# Antibody edits at an arginine-bearing site on a DUF4440 domain-containing protein

An arginine marks this site on the target, a DUF4440 domain-containing protein. The starting antibody Fv pairs it with a light-chain aspartate, while the heavy chain wraps the loop just before it. All structures and effects on binding described here are computed, not measured.

Target sequence: MEPSLDTAPGLLSVLEELRRREPIFHRPEFGTRREDFERMTTEDFWETGASGQRYSRSYVLGVLDARHGHIGEDFWQTRDFRCQEIAPDNYLLTYTLVQSNRTTRRATLWRRTPDGWKIVYHQGTIVAEGR

Starting design: VH: QVQLVQSGAEVKKPGSSVKVSCKASGYTFTKYSISWVRQAPGQGLEYLGIINTKYGVANYNEKFKGRVTITADKSTSTAYMELSSLRSEDTAVYYCARDRLNKVDNDDDFHVWGQGTMVTVSS VL: DVVMTQSPLSLPVTLGQPASISCRSSQSLVMYDDGRSLYWFQQRPGQSPRRLIYKVSNRASGVPDRFSGSGSGTDFTLKISRVEAEDVGVYYCMQSSPDISTFGQGTKLEIK

Co-folded model of the target and the binder:
């Protein structure tokens, strides 16, 4: 029932680069200001939250800006990373995010550009366990 | 029926530690986080922290970082809150509450509370 | 770090009359990725807190319809359309946060 989550050997360096950037918007070493988040995302970026609610780029940037650079010192874990190249310079990264208040599966579509890595799409899904 | 049952009242001296237990029954323990909240006599509610019971990831109110430790034992379906270096102002009733985990759009978060544990720090 | 401020802190009300409690946050509680919510709790004397409202305006199961919540951004309100004797107690707002939740100071509702 469970999938095999292996990353092809030729993608291990890409996996390492992208893993350091996840969870998205929670890595202060890559910036905490609005202009940093703009640089991290494509112009047509959007995401689906773990509840299924959809968020535009402008909404997400507004929320992140309203946090005033607060990333917090919350503890979380990431696990089960898999990286796939789905087109030249475009990678699907999947993983599990464990937070104190929930566990979610995450999918991020990353693009390598001359200006650095950019997020194209992100989706969260709450891990539903049986009753 | 869903229950959170806490350990009994404690009287402690300043500088010591206390560990309060919160035993869950009537549901799958790892499907919900456990939050801890306290209330000093005559005062309001104060949030201490939360733990993901499946993986043990915990977060704490900054006011208590360094003194509070929240843990969970899946084998006994029990969460624990330990507060160290006790002071008289830590005298309070300590509550556990079941918090959302692994659910989408559910009205279960903070629905179930423990009965409270009085911790008295005598001087 | 999100400070929740309630008003009033003491609320004497005549039986059968409406009551209104305000809660203001130091930061916008714009909902994103459903990890953030605004709650209202009731605590009767000698009891554990009881959840009344979740996600700003959703009434919890078993809560009378005379209780309603509203608001957005930084300003939130709990209303009781007609106060009954059983409503005596302290009411708290709470924001949930991806990191840590915070409570307001509480509003003591009394029958005058």
């Amino acid at each position: 029932m469970e999938p095999s989550l292996d990353t092809a050997p030729g993608l291990l360096s890409v996996l390492e680069e992208l893993r350091r950037r996840e969870p998205i918007f929670h890595r202060p070493e890559f910036g905490t200001r609005r202009e940093d988040f703009e640089r991290m995302t494509t112009e047509d970026f959007w995401e689906t939250g773990a509840s299924g609610q959809r968020y535009s780029r402008s909404y997400v940037l507004g929320v992140l800006d309203a946090r005033h650079g607060h990333i917090g010192e919350d503890f979380w874990q990431t696990r089960d990373f898999r990286c796939q190249e789905i087109a030249p310079d475009n990678y699907l990264l999947t993983y599990t995010l464990v937070q104190s208040n929930r566990t979610t599966r995450r999918a991020t579509l990353w693009r390598r550009t001359p200006d650095g890595w950019k997020i194209v799409y992100h989706q969260g899904t709450i891990v539903a366990e049986g009753r | 029926q869903v229950q959170l049952v806490q350990s009994g009242a404690e009287v402690k001296k300043p500088g010591s530690s206390v560990k309060v237990s919160c035993k869950a029954s009537g549901y799958t323990f790892t499907k919900y986080s456990i939050s801890w909240v306290r209330q000093a006599p005559g005062q309001g509610l104060e949030y201490l922290g939360i733990i993901n019971t499946k993986y043990g990831v915990a977060n704490y109110n900054e006011k208590f970082k360094g003194r509070v430790t929240i843990t969970a034992d899946k084998s006994t379906s029990t969460a624990y809150m330990e507060l160290s270096s006790l002071r008289s102002e830590d005298t309070a009733v300590y509550y556990c509450a079941r918090d959302r985990l692994n659910k989408v759009d559910n009205d279960d978060d903070f629905h179930v509370w423990g009965q409270g544990t009085m911790v008295t720090v005598s001087s | 770090d999100v400070v929740m401020t309630q008003s009033p802190l003491s609320l004497p009300v005549t039986l059968g009359q409406p009551a209104s409690i305000s809660c203001r946050s130091s930061q916008s509680l714009v909902m994103y990725d459903d990890g953030r919510s605004l709650y209202w709790f009731q605590q009767r004397p000698g009891q554990s807190p009881r959840r009344l409202i979740y996600k700003v305006s959703n009434r919890a199961s078993g809560v009378p319809d005379r209780f309603s919540g509203s608001g957005s951004g930084t300003d939130f309100t709990l209303k009781i359309s007609r106060v009954e004797a059983e409503d005596v107690g302290v009411y708290y707002c709470m924001q949930s946060s991806p990191d840590i939740s915070t409570f307001g100071q509480g509003t003591k509702l009394e029958i005058k």

H: and L: mark the antibody's heavy and light chains, and unprefixed residues belong to the target. Numbering is sequential along each chain, making that arginine Arg102.

## H:K103R

H:K103R, in CDR-H3, leaves predicted affinity about the same. The lysine only grazes Ile126, and the arginine finds no stable partner, suggesting that neither contributes much. The starting design remains the running best.

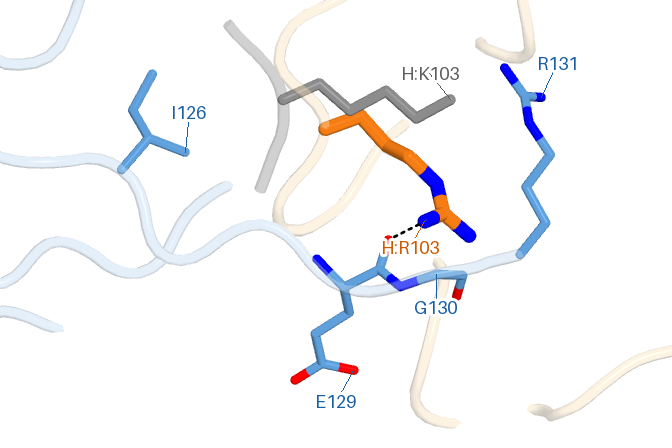
H:K103R near Ile126, Glu129, Gly130 and Arg131, with the old side chain gray, the new one orange and target residues blue. The close-ups each come from a single predicted structure, whose polar contacts are dashed; the text follows the consensus of the predictions, so the two can differ.

## H:Y55R

Predicted affinity decreases sharply with H:Y55R, and the edit is dropped. This CDR-H2 tyrosine rests against Arg79, Val98 and Thr103, whereas the mutant cannot be placed reliably. Replacing an aromatic ring with a positive charge beside Arg79 plausibly costs packing and adds repulsion.

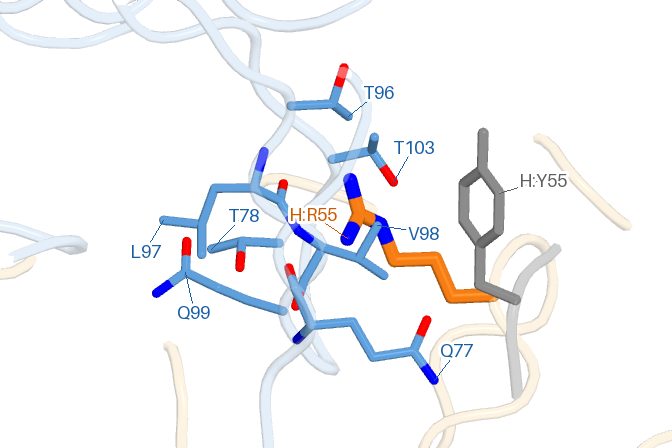
H:Y55R laid onto the earlier design's pose, with target residues including Gln77, Val98, Gln99 and Thr103.

## H:A58Y

The H:A58Y mutant ranks level with the running best and is not kept. The CDR-H2 alanine lies at the fringe of Phe75 and Ser100, and the tyrosine merely brushes Phe75. The added ring appears to find little surface to cover.

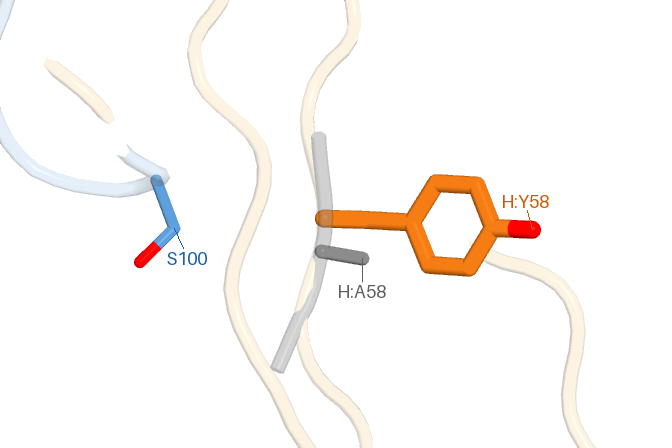
H:A58Y beside target Ser100.

## H:S33R

H:S33R is expected to hurt binding greatly and is discarded. The CDR-H1 serine hydrogen-bonds to the backbone of Ser100, and with arginine the binding geometry becomes uncertain. A long, charged side chain probably cannot fit where a small hydroxyl meets the target loop.

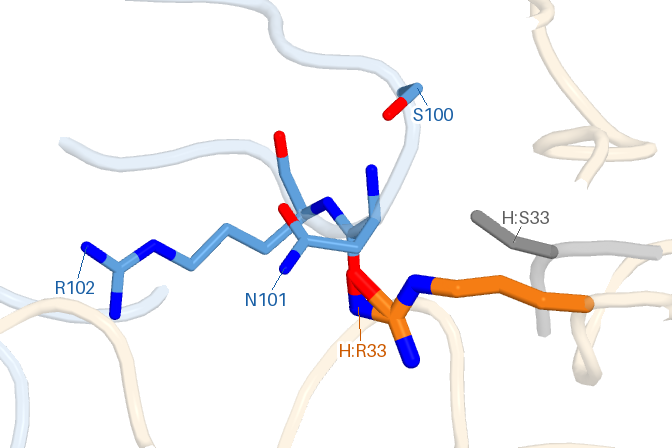
H:S33R with target Ser100, Asn101 and Arg102.

## H:A58E

With H:A58E, predicted affinity is essentially unchanged, and the running best stands. Like alanine, glutamate only skims Ser100. Neighboring H:Asn59 loses its hydrogen bonds to Ser100 and the Phe75 backbone, and the contacts do not explain why this carries no clear penalty.

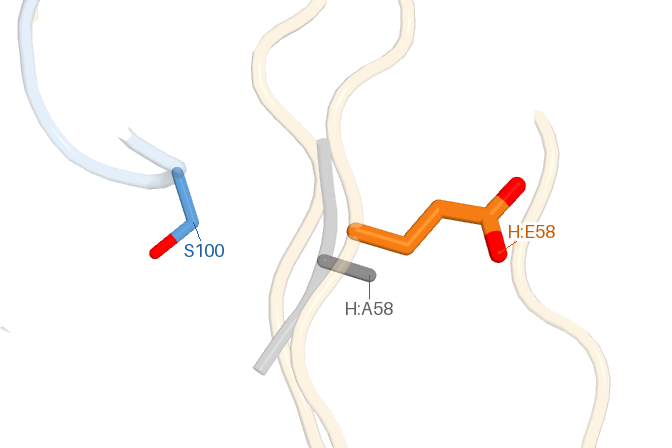
H:A58E beside target Ser100.

## H:N102Y/L:Y32V

The H:N102Y/L:Y32V mutant is predicted to bind worse, so neither edit is kept. In CDR-H3, tyrosine trades the asparagine's hydrogen bond to the Thr103 backbone for packing against Val127 and Glu129. In CDR-L1, valine still meets Glu47, Val60 and Val63, but lacks the old tyrosine's hydrogen bond to Glu47 and its contact with Tyr55. Either edit, or both, could be responsible.

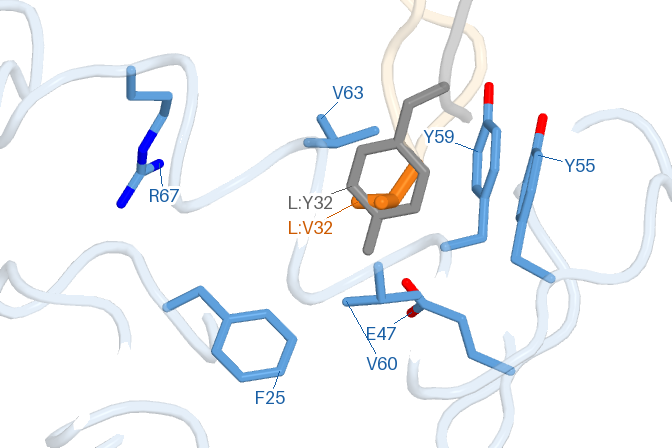
L:Y32V among target Phe25, Glu47, Tyr55, Tyr59, Val60, Val63 and Arg67.

## H:K103N

H:K103N makes no appreciable difference to predicted affinity and is set aside. A glancing contact with Ile126 gives way to an equally marginal one with Glu129. Since lysine, arginine and asparagine fare alike, positive charge seems unnecessary here.

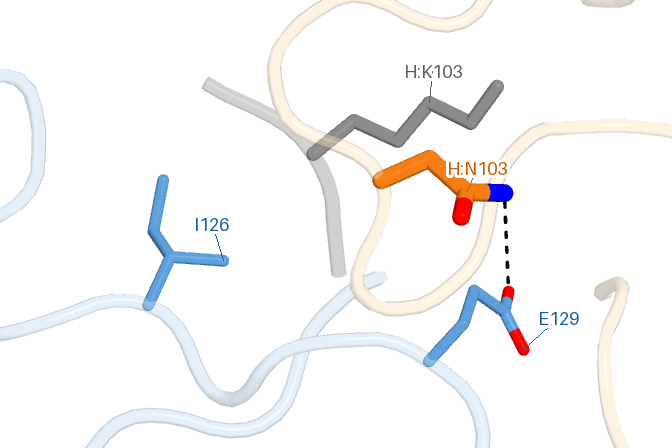
H:K103N with target Ile126 and Glu129.

## H:V57G

The H:V57G mutant ranks about the same as the running best, which keeps its valine. That CDR-H2 side chain lies against Phe75, Gln77, Val98 and Gln99, while glycine hardly reaches Phe75. New contacts elsewhere may compensate, including L:Pro98 against Gln99 and a hydrogen bond from the L:Ser97 backbone to Asn101.

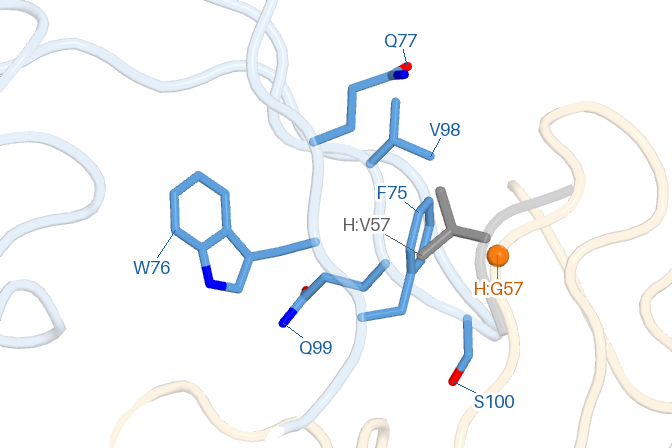
H:V57G with target Phe75, Trp76, Gln77, Val98, Gln99 and Ser100.

## L:R36D

Predicted affinity holds steady with L:R36D, which is not adopted. The CDR-L1 arginine sits near the similarly charged Arg67. Aspartate removes that pairing but forms no lasting contact of its own, so the repulsion may be mild.

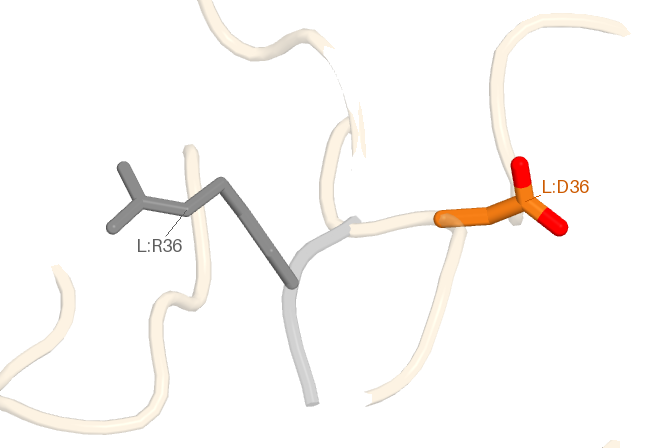
L:R36D with the old binder laid onto the new pose and no target residue near enough to draw.

## H:L101T

Predicted affinity increases with H:L101T, and this mutant becomes the running best. The CDR-H3 leucine leans on Asn101 and Arg102, whereas threonine has no persistent target contact. Meanwhile, H:Arg100 settles against Asn101, and L:Asp33 gains a hydrogen bond to the Ser51 backbone. The benefit may be indirect, with a smaller side chain letting the surrounding loops seat better.

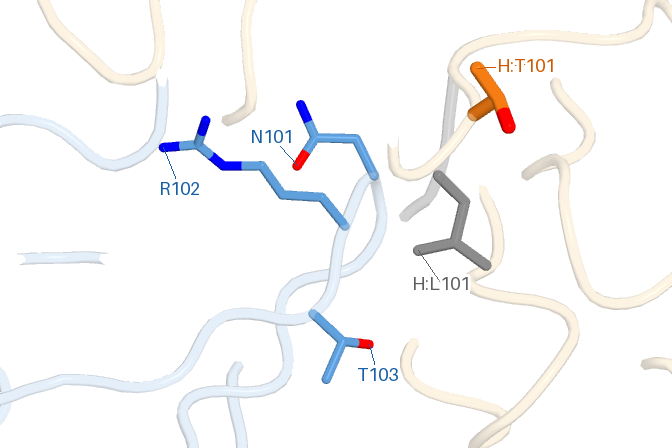
H:L101T with target Asn101, Arg102 and Thr103.

## L:M31D

L:M31D ranks better and joins H:L101T in the running best. Like methionine, this CDR-L1 aspartate hydrogen-bonds to Tyr59 through its backbone, but it adds a salt bridge to Arg67 on the target helix. That charge pairing is the likeliest reason for the gain. Next door, L:Tyr32 loses its hydrogen bond to Glu47 and picks up hydrophobic contacts with Phe25 and Leu64.

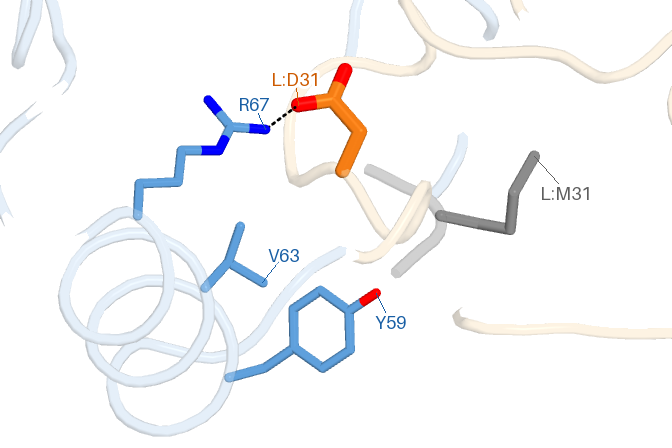
L:M31D with target Tyr59, Val63 and Arg67.

## L:D33Y

With L:D33Y, predicted affinity is much lower, and the aspartate stays. This CDR-L1 residue forms salt bridges with Arg102 and Arg106 and hydrogen-bonds to the Ala50 backbone. Tyrosine retains only the hydrogen bond from its own backbone to Arg102. Losing the charge that complements these arginines probably far outweighs any relief from repulsion with nearby Glu47.

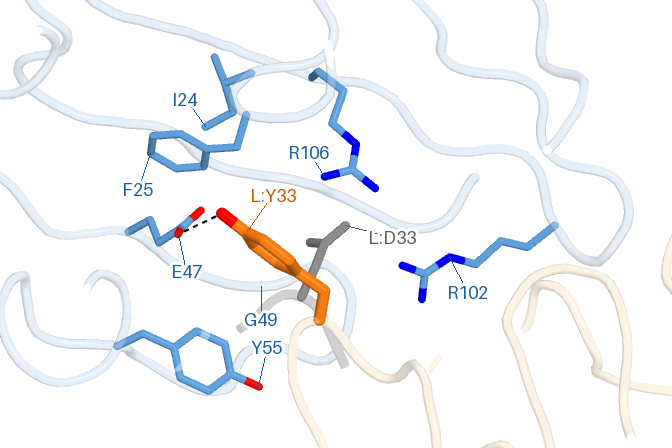
L:D33Y among target residues including Glu47, Gly49, Tyr55, Arg102 and Arg106.

## H:R100S/H:V104M

The CDR-H3 mutant H:R100S/H:V104M ranks far worse and is not carried forward. Serine loses most of the arginine's contact with Asn101, while methionine meets Ser51 and Ile126 as valine does. Farther away, H:Val57 loses its packing against Phe75, Gln99 and Ser100. The longer methionine might shift the heavy chain, but the effects of these edits cannot be separated.

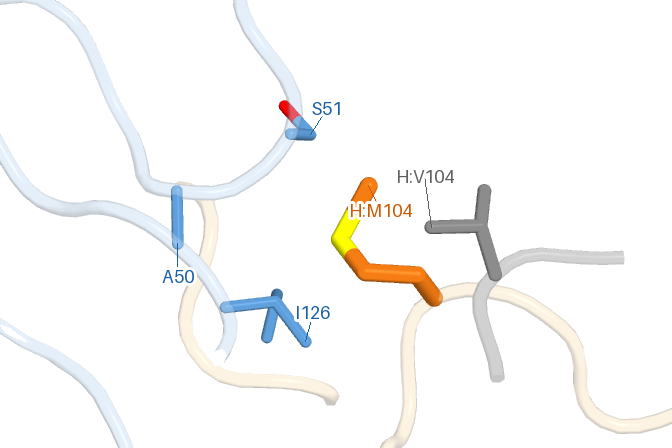
H:V104M near target Ala50, Ser51 and Ile126, with the old binder laid onto the new pose.

## H:R100E/L:V30L

H:R100E/L:V30L is predicted to bind better, and both edits enter the running best. In CDR-H3, glutamate gives up the arginine's contact with Asn101 and finds no regular partner, so that contact appears dispensable. In CDR-L1, valine's packing against Tyr59 is replaced by a hydrogen bond from the leucine backbone to Arg67. That bond could help, as could extra negative charge facing an arginine-rich site, but neither edit is tested alone.

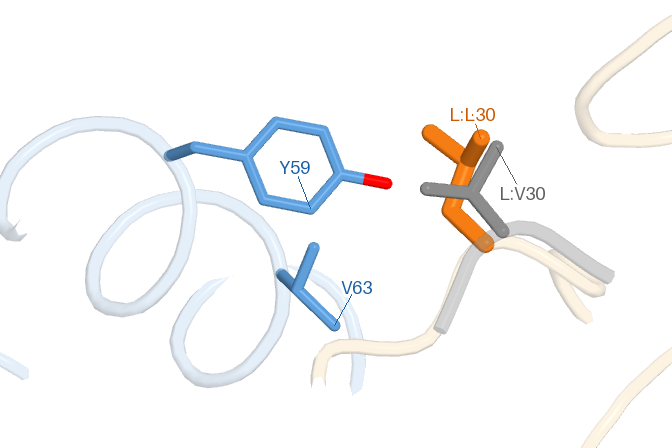
L:V30L with target Tyr59 and Val63.

## The combined design: H:R100E/H:L101T/L:V30L/L:M31D

The best design overall carries H:R100E/H:L101T/L:V30L/L:M31D. Its predicted affinity is far higher than that of the starting design, and its interface is modelled with confidence.

Final design: VH: QVQLVQSGAEVKKPGSSVKVSCKASGYTFTKYSISWVRQAPGQGLEYLGIINTKYGVANYNEKFKGRVTITADKSTSTAYMELSSLRSEDTAVYYCARDETNKVDNDDDFHVWGQGTMVTVSS VL: DVVMTQSPLSLPVTLGQPASISCRSSQSLLDYDDGRSLYWFQQRPGQSPRRLIYKVSNRASGVPDRFSGSGSGTDFTLKISRVEAEDVGVYYCMQSSPDISTFGQGTKLEIK

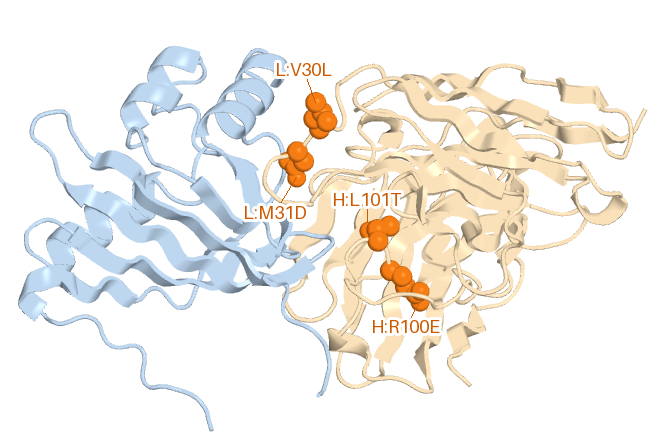
The whole final complex, with the target pale blue, the binder pale orange and side chains that differ from the start as orange spheres.

## What this target wants from a binder

In CDR-L1, the predictions favor acidic side chains that reach the target's arginines: L:Asp33 for Arg102 and Arg106, and L:Asp31 for Arg67. Proximity alone seems insufficient, as L:R36D suggests. Between those aspartates, aromatic L:Tyr32 covers Phe25, Val60, Val63 and Leu64, while L:Asp34 hydrogen-bonds to the target backbone from Ala50 to Gln53.

On the heavy chain, they favor small, polar H:Ser33 at the Ser100 loop and aromatic H:Tyr55 against Arg79, Val98 and Thr103. H:Asn52 and H:Asn59 supply further hydrogen bonds, though neither is varied. In CDR-H3, H:Thr101 is preferred to leucine, and H:Glu100 is supported only together with L:Leu30.

The predictions argue against arginine in place of H:Ser33 or H:Tyr55, tyrosine in place of L:Asp33, and the pairs H:N102Y/L:Y32V and H:R100S/H:V104M. The peripheral H:Ala58 and H:Lys103 tolerate the replacements tried, with no expected gain.